# Minibinder design review: a phage ArpU-family transcriptional regulator

The starting design was a 69-residue minibinder that laid two helices against the target, a phage-encoded transcriptional regulator of the ArpU family. All structures and binding outcomes here were computed, and none was measured.

Target: MNKKNAIRKLKEFHRWQRIANSLDLTYTELYQFDIEYHPTRRKHLEISRECALEELDAIRYAINQLSKVEYRQILIECYLISEEKTQQDIMEELNGSQSWYYESKKRALLEFVEFYRDGALKNNVHL

Starting design: MIDLSNLGRDYTKGEPKEIIEEYYAVKREVRKLSKKGELSPELKKYYEIAKKEFFVMLEARLFQRKARQ

Folding the sequences together gives this model.
Amino acid sequence: MNKKNAIRKLKEFHRWQRIANSLDLTYTELYQFDIEYHPTRRKHLEISRECALEELDAIRYAINQLSKVEYRQILIECYLISEEKTQQDIMEELNGSQSWYYESKKRALLEFVEFYRDGALKNNVHL
Amino acid sequence: MIDLSNLGRDYTKGEPKEIIEEYYAVKREVRKLSKKGELSPELKKYYEIAKKEFFVMLEARLFQRKARQ
Repeated sequence: MNKKNAIRKLKEFHRWQRIANSLDLTYTELYQFDIEYHPTRRKHLEISRECALEELDAIRYAINQLSKVEYRQILIECYLISEEKTQQDIMEELNGSQSWYYESKKRALLEFVEFYRDGALKNNVHL
Repeated sequence: MIDLSNLGRDYTKGEPKEIIEEYYAVKREVRKLSKKGELSPELKKYYEIAKKEFFVMLEARLFQRKARQ
């Protein structure tokens, strides 16, 4: 399920931050629209820190490409900001009904699958 | 402290970095004071202005990017 793959990848974000020894991003950096992302295709990317930095960039790039502001905010608040908060807190911030919020979150996750490493999370198995 | 003199400003004109950081700073303060029962109506109004400015700025930036595509 593509949505589950997106959730798994997004939940890895803080682990990649620790591996990369990366400082917490500012809110400005989390909402950056002009992220340049250049995936490594060379065999030289063998150390875990360089891989972690590339993963952080891949996740941020995909979030930056989402089609709606609320999609970006939902995923940033749910997965990238480490503050404790409930789904209710995020719904209220966005002034949305429960049905609207969870539909928007689902759509945001499905778009993330399209943009993360050009669709690498898509289910490629036809049975 | 939060500067309340910004009430009534044109929220479509601020710099993106300042708007984003102000929104999150105000949100943090509002949550803190609300837990203590100390949230003033003035700060709550300022929070709603900062929140609207945040969303309007993000929507404008997204619209500009779509127009380039």

On the binder's first helix, Ile20, Glu21 and Tyr24 met the target's Tyr27, Thr28 and Tyr31 region, while Lys27 formed salt bridges with target Glu77 and Glu93. The second helix, from Phe54 to Arg65, covered target Tyr31, Phe33 and Val69. Substitutions are in the binder, and the parent is the best design at the time.

## 1. Lys17His + Ile20Leu

The Lys17His + Ile20Leu variant was predicted to bind far worse than the starting design. Binder Lys17 had rested on target Thr28, and Ile20 on target Tyr27, Thr28 and Tyr31. No reliable pose emerged. A shorter side chain at 17 or shifted branching at 20 could have spoiled the fit, but the effects were not separated.

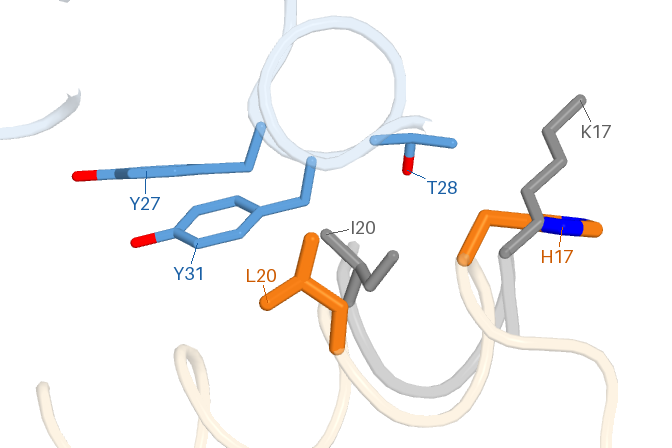
Lys17His + Ile20Leu beside target Tyr27, Thr28 and Tyr31, with old side chains gray, new ones orange and target residues blue. Throughout, dashed lines are the polar contacts of just the one model drawn; the text counts only contacts that most of the models share.

## 2. Arg61Gln

Against the parent, Arg61Gln won on predicted affinity and was carried forward. Glutamine kept arginine's packing on target Phe33 without its charge. Binder Arg65 no longer sat close to target Arg72, suggesting that electrostatic repulsion had eased. Elsewhere, binder Tyr23, Arg28 and Tyr47 gained hydrogen bonds to target Gln73, Tyr27 and Glu93, respectively.

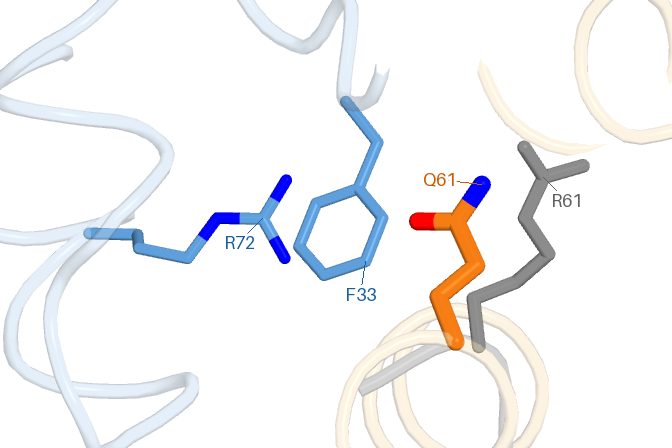
Arg61Gln with target Phe33 and Arg72.

## 3. Gln61Trp

With Gln61Trp, the binder was predicted to underperform the parent by a wide margin. Glutamine had lain against target Phe33, whereas tryptophan yielded no dependable pose. The rigid indole may have been too bulky for a site that accepted flexible arginine and glutamine.

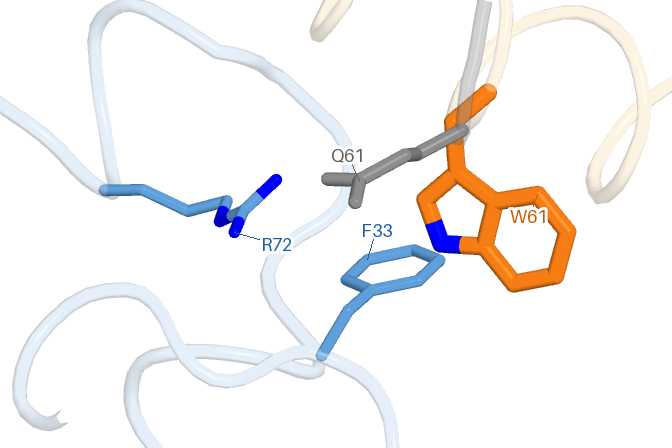
Gln61Trp laid onto the earlier design's pose, with target Phe33 and Arg72.

## 4. Lys32Glu + Phe54His

With Lys32Glu + Phe54His applied, modelled binding was sharply reduced. Binder Lys32 had made no stable target contact, while Phe54 had packed against target Tyr31. The variant could not be placed with confidence. Losing that aromatic packing was the more obvious suspect, though the charge reversal could have contributed.

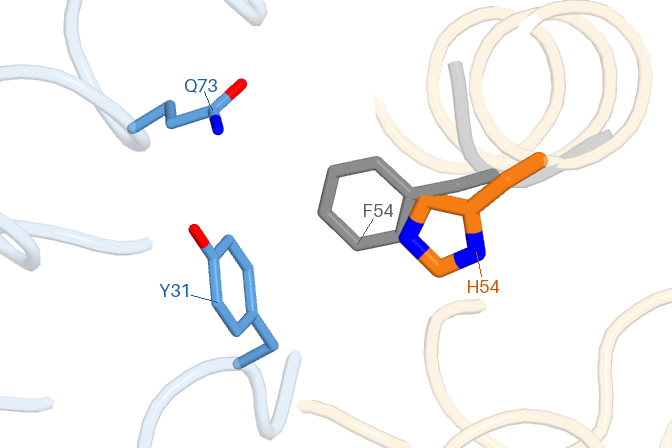
Phe54His laid onto the earlier design's pose, with target Tyr31 and Gln73.

## 5. Phe54Val

Predicted binding suffered greatly with Phe54Val. The parent's ring-to-ring contact with target Tyr31 gave way to an uncertain pose. Valine is hydrophobic but short and poorly suited to helices, so hydrophobicity alone appeared insufficient here.

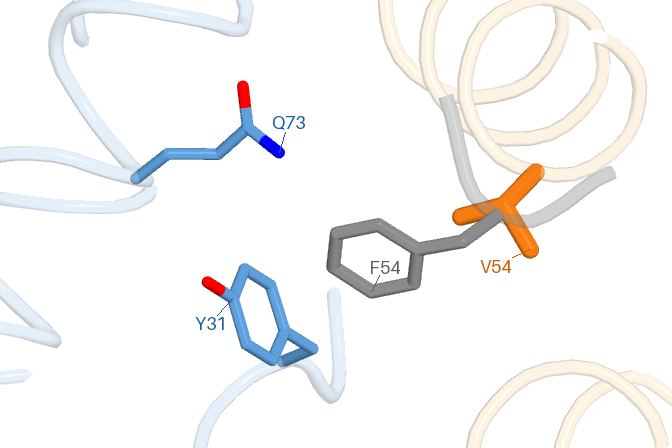
Phe54Val with target Tyr31 and Gln73.

## 6. Leu58Ile

Leu58Ile was computed to be strongly unfavorable. Binder Leu58 had bridged target Tyr31 and Val69, but its isomer produced no trustworthy pose. Isoleucine branches closer to the backbone, which may have disturbed either the helix or a close fit against the target.

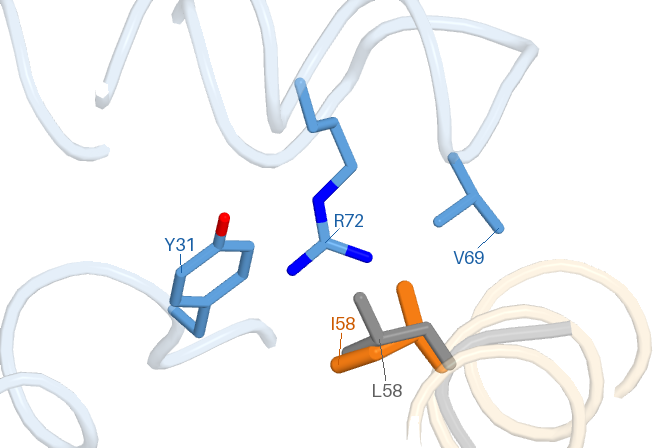
Leu58Ile with target Tyr31, Val69 and Arg72.

## 7. Arg65Ala

The Arg65Ala variant was predicted to bind worse than the parent. Near the end of the second helix, arginine had hydrogen-bonded to the backbone of target Phe33 and Asn64 and to target Gln65, while packing on Phe33 and Gln65. Alanine kept no lasting contact, presumably lacking both the reach and the donors.

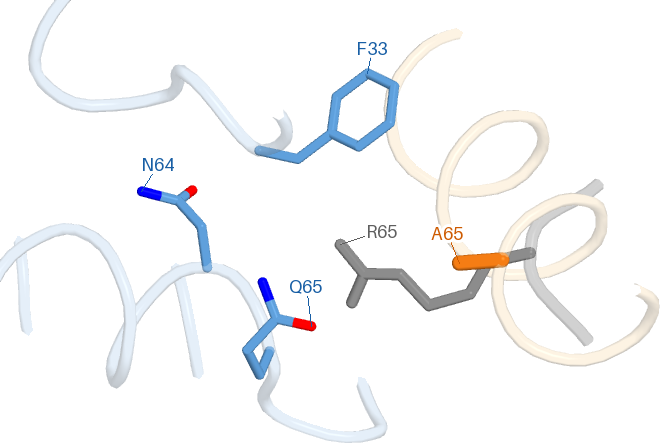
Arg65Ala with target Phe33, Asn64 and Gln65.

## 8. Phe54His

Against the parent, Phe54His alone lost heavily on predicted affinity. Where phenylalanine had met target Tyr31, histidine gave no credible pose, so design 4's loss did not require Lys32Glu. Together with valine, the smaller, polar imidazole suggested that this position needed a large nonpolar ring.

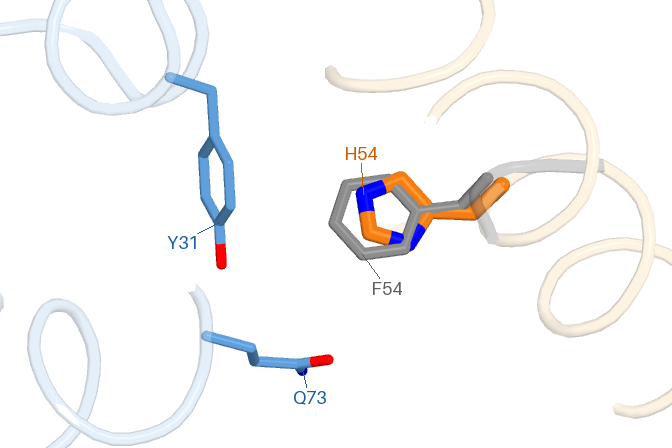
Phe54His laid onto the earlier design's pose, with target Tyr31 and Gln73.

## 9. Tyr24Arg

With Tyr24Arg, the binder was expected to fall far short of the parent. Binder Tyr24 had packed among target Tyr27, Tyr31, Glu77 and Ile81, hydrogen-bonding to Tyr31 and Glu77. Arginine could in principle pair with Glu77, but no reliable pose formed, perhaps because a flexible charged chain could not replace the ring.

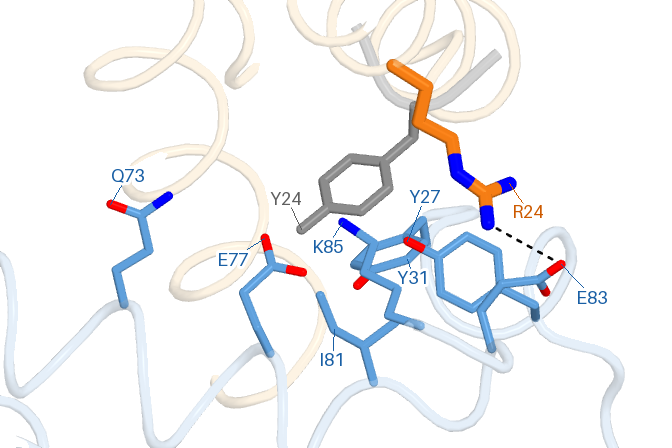
Tyr24Arg with target Tyr27, Tyr31, Glu77, Ile81 and their neighbors.

## 10. Glu21Trp

With Glu21Trp applied, predicted binding dropped steeply. Glutamate had hydrogen-bonded to the backbone of target Tyr27 and Thr28 and to the Thr28 side chain, an arrangement typical of an acid capping the start of a helix. Tryptophan, which cannot accept such bonds, made no persistent contact. Binder Arg28 also lost its bond to target Tyr27.

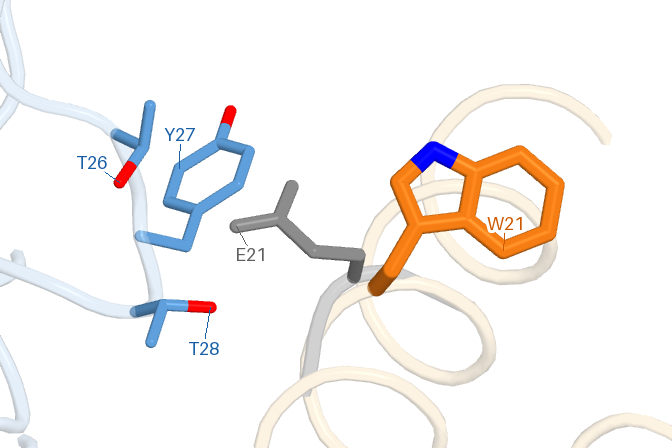
Glu21Trp with target Thr26, Tyr27 and Thr28.

## 11. Phe54His + Arg65Gly

Modelled binding suffered severely with Phe54His + Arg65Gly. The binder adopted a different pose, in which His54 hydrogen-bonded to target Glu83 and Lys85 in place of phenylalanine's packing on Tyr31. Gly65 retained none of arginine's contacts. The new bonds apparently did not compensate, and Phe54His had already been costly alone.

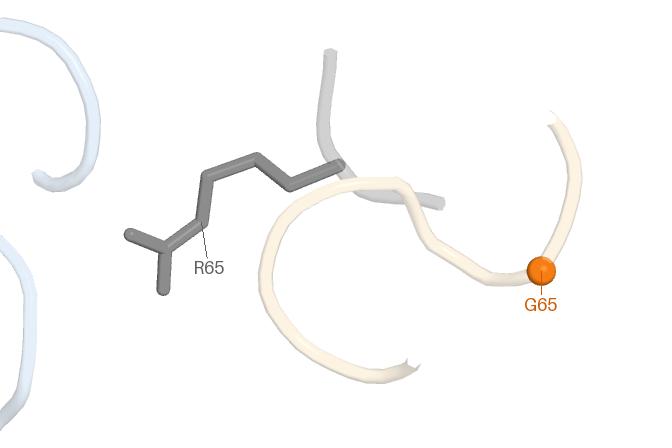
Arg65Gly with the old binder laid onto the new pose and no target residue close enough to draw.

## 12. Tyr23Phe + Arg65Gly

Tyr23Phe + Arg65Gly was predicted to be highly unfavorable. The pair removed the hydroxyl linking binder Tyr23 to target Gln73 and Glu93, along with the side chain that had held target Phe33, Asn64 and Gln65. The pose became uncertain. Glycine may also have weakened the helix, but neither substitution was tried alone.

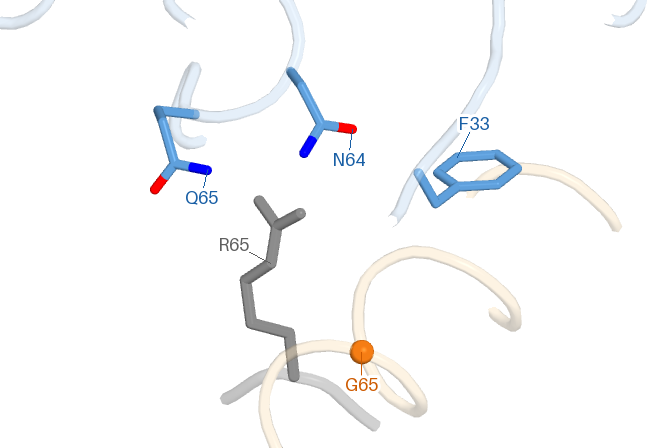
Arg65Gly with target Phe33, Asn64 and Gln65.

## 13. Tyr24Leu

The Tyr24Leu variant was expected to bind much worse than the parent. Leucine still touched target Tyr27 and Tyr31, but lost tyrosine's hydrogen bonds and its reach to target Glu77 and Ile81. Binder Glu21 also lost its bonds to target Thr28, and binder Tyr23 its bond to target Gln73, suggesting that Tyr24 helped seat the whole helix.

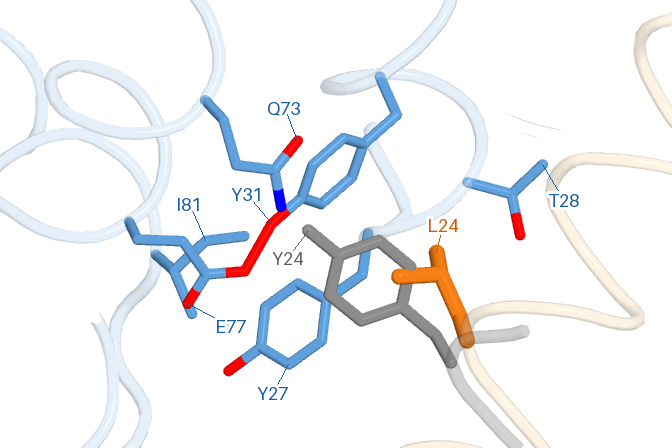
Tyr24Leu with target Tyr27, Tyr31, Glu77, Ile81 and their neighbors.

## 14. Phe54His + Leu62Tyr

Against the parent, Phe54His + Leu62Tyr lost substantially on computed affinity. Binder Phe54 had contacted target Tyr31, and Leu62 the target loop at Ser67 and Lys68; the variant had no well-defined pose. Because Phe54His alone behaved similarly, the result showed only that Tyr62 did not rescue it.

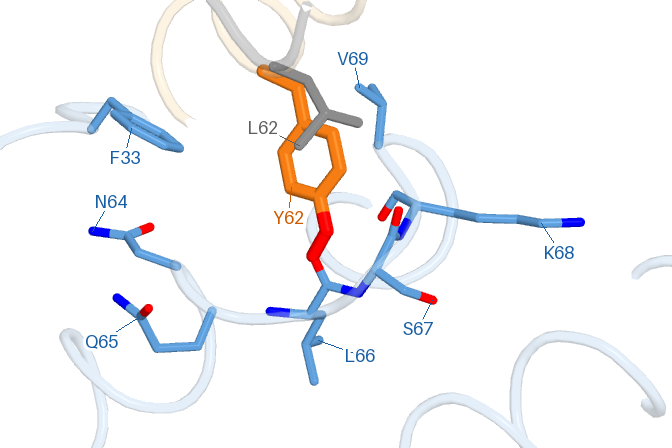
Leu62Tyr with target Phe33 and the stretch from Asn64 to Val69.

## 15. Tyr24Ile + Arg65Tyr

With Tyr24Ile + Arg65Tyr, the binder was predicted to underperform the parent. Ile24 retained only the packing on target Tyr27, and binder Glu21 again lost its bonds to target Thr28. Tyr65 packed on target Phe33, Asn64 and Gln65 and hydrogen-bonded to Gln65, but lacked arginine's backbone bonds. The loss was smaller than with Tyr24Leu, although neither substitution could be credited separately.

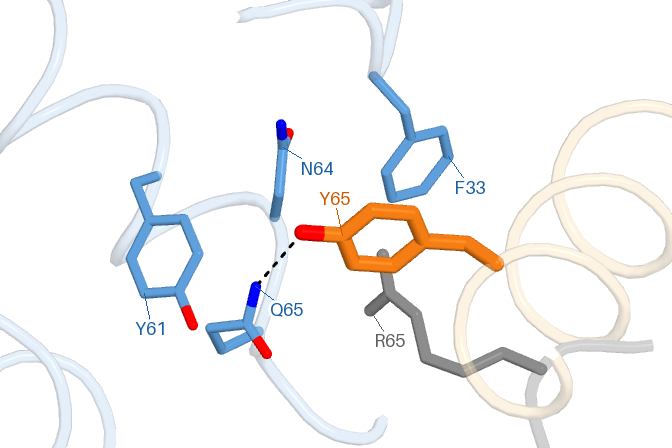
Arg65Tyr with target Phe33, Tyr61, Asn64 and Gln65.

## 16. Lys35Arg + Phe55His

With Lys35Arg + Phe55His applied, predicted binding was enhanced, and both were carried forward. Binder position 35 made no consistent target contact before or after, and His55 only grazed target Val69, where phenylalanine had packed. Binder Lys27 regained packing on target Glu93, but the hydrogen bonds that Tyr23, Arg28 and Tyr47 had gained in design 2 disappeared. The contacts did not explain the improvement, and neither substitution was isolated.

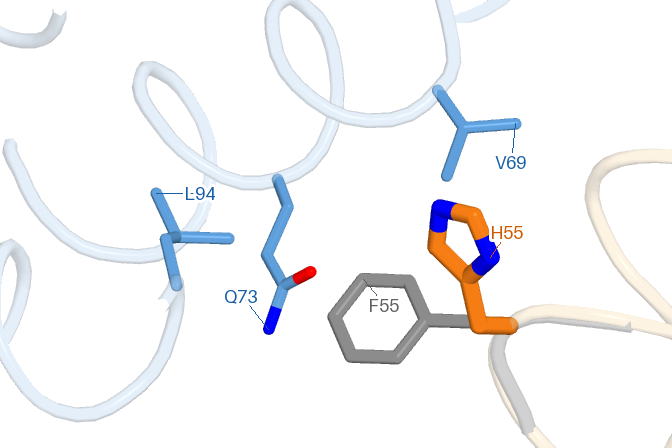
Phe55His with target Val69, Gln73 and Leu94.

## The best design

Design 16, carrying Lys35Arg + Phe55His + Arg61Gln, was best overall. It was predicted to bind far better than the starting design, with a confidently modelled interface.

Final design: MIDLSNLGRDYTKGEPKEIIEEYYAVKREVRKLSRKGELSPELKKYYEIAKKEFHVMLEAQLFQRKARQ

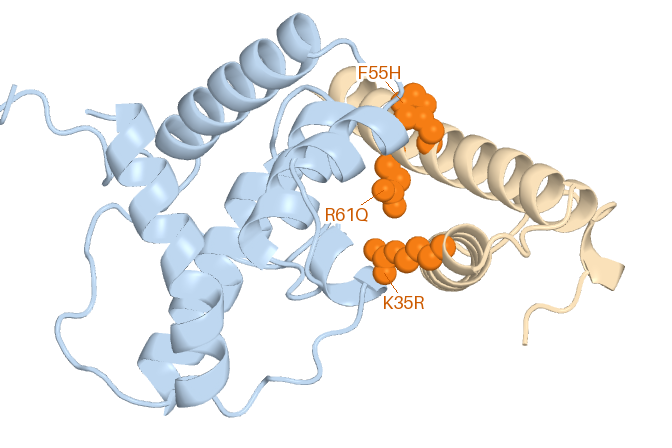
The whole final complex, with the target pale blue, the binder pale orange and side chains that differ from the start as orange spheres.

## What the predictions favored

The predictions favored a closely fitted nonpolar core around target Tyr31: binder Tyr24, supplying both a ring and a hydroxyl, Phe54 as a large nonpolar ring, and Leu58 reaching across to target Val69. Binder Ile20 also packed here, though it was changed only in a pair.

Around that core, the models preferred a hydrogen-bond acceptor at binder Glu21 for the target's Tyr27 and Thr28 backbone, a long donor at binder Arg65 for the backbone of target Phe33 and Asn64, and neutral, slender glutamine at binder position 61. Binder Tyr23 and Lys27 continued to engage target Glu93, although their individual contributions were untested. Binder position 55 did not need phenylalanine, at least alongside Arg35.

The predictions argued against replacing Tyr24 with an aliphatic or charged residue, shrinking Phe54 or making it polar, swapping Leu58 for isoleucine, placing tryptophan at binder position 21 or 61, and truncating Arg65.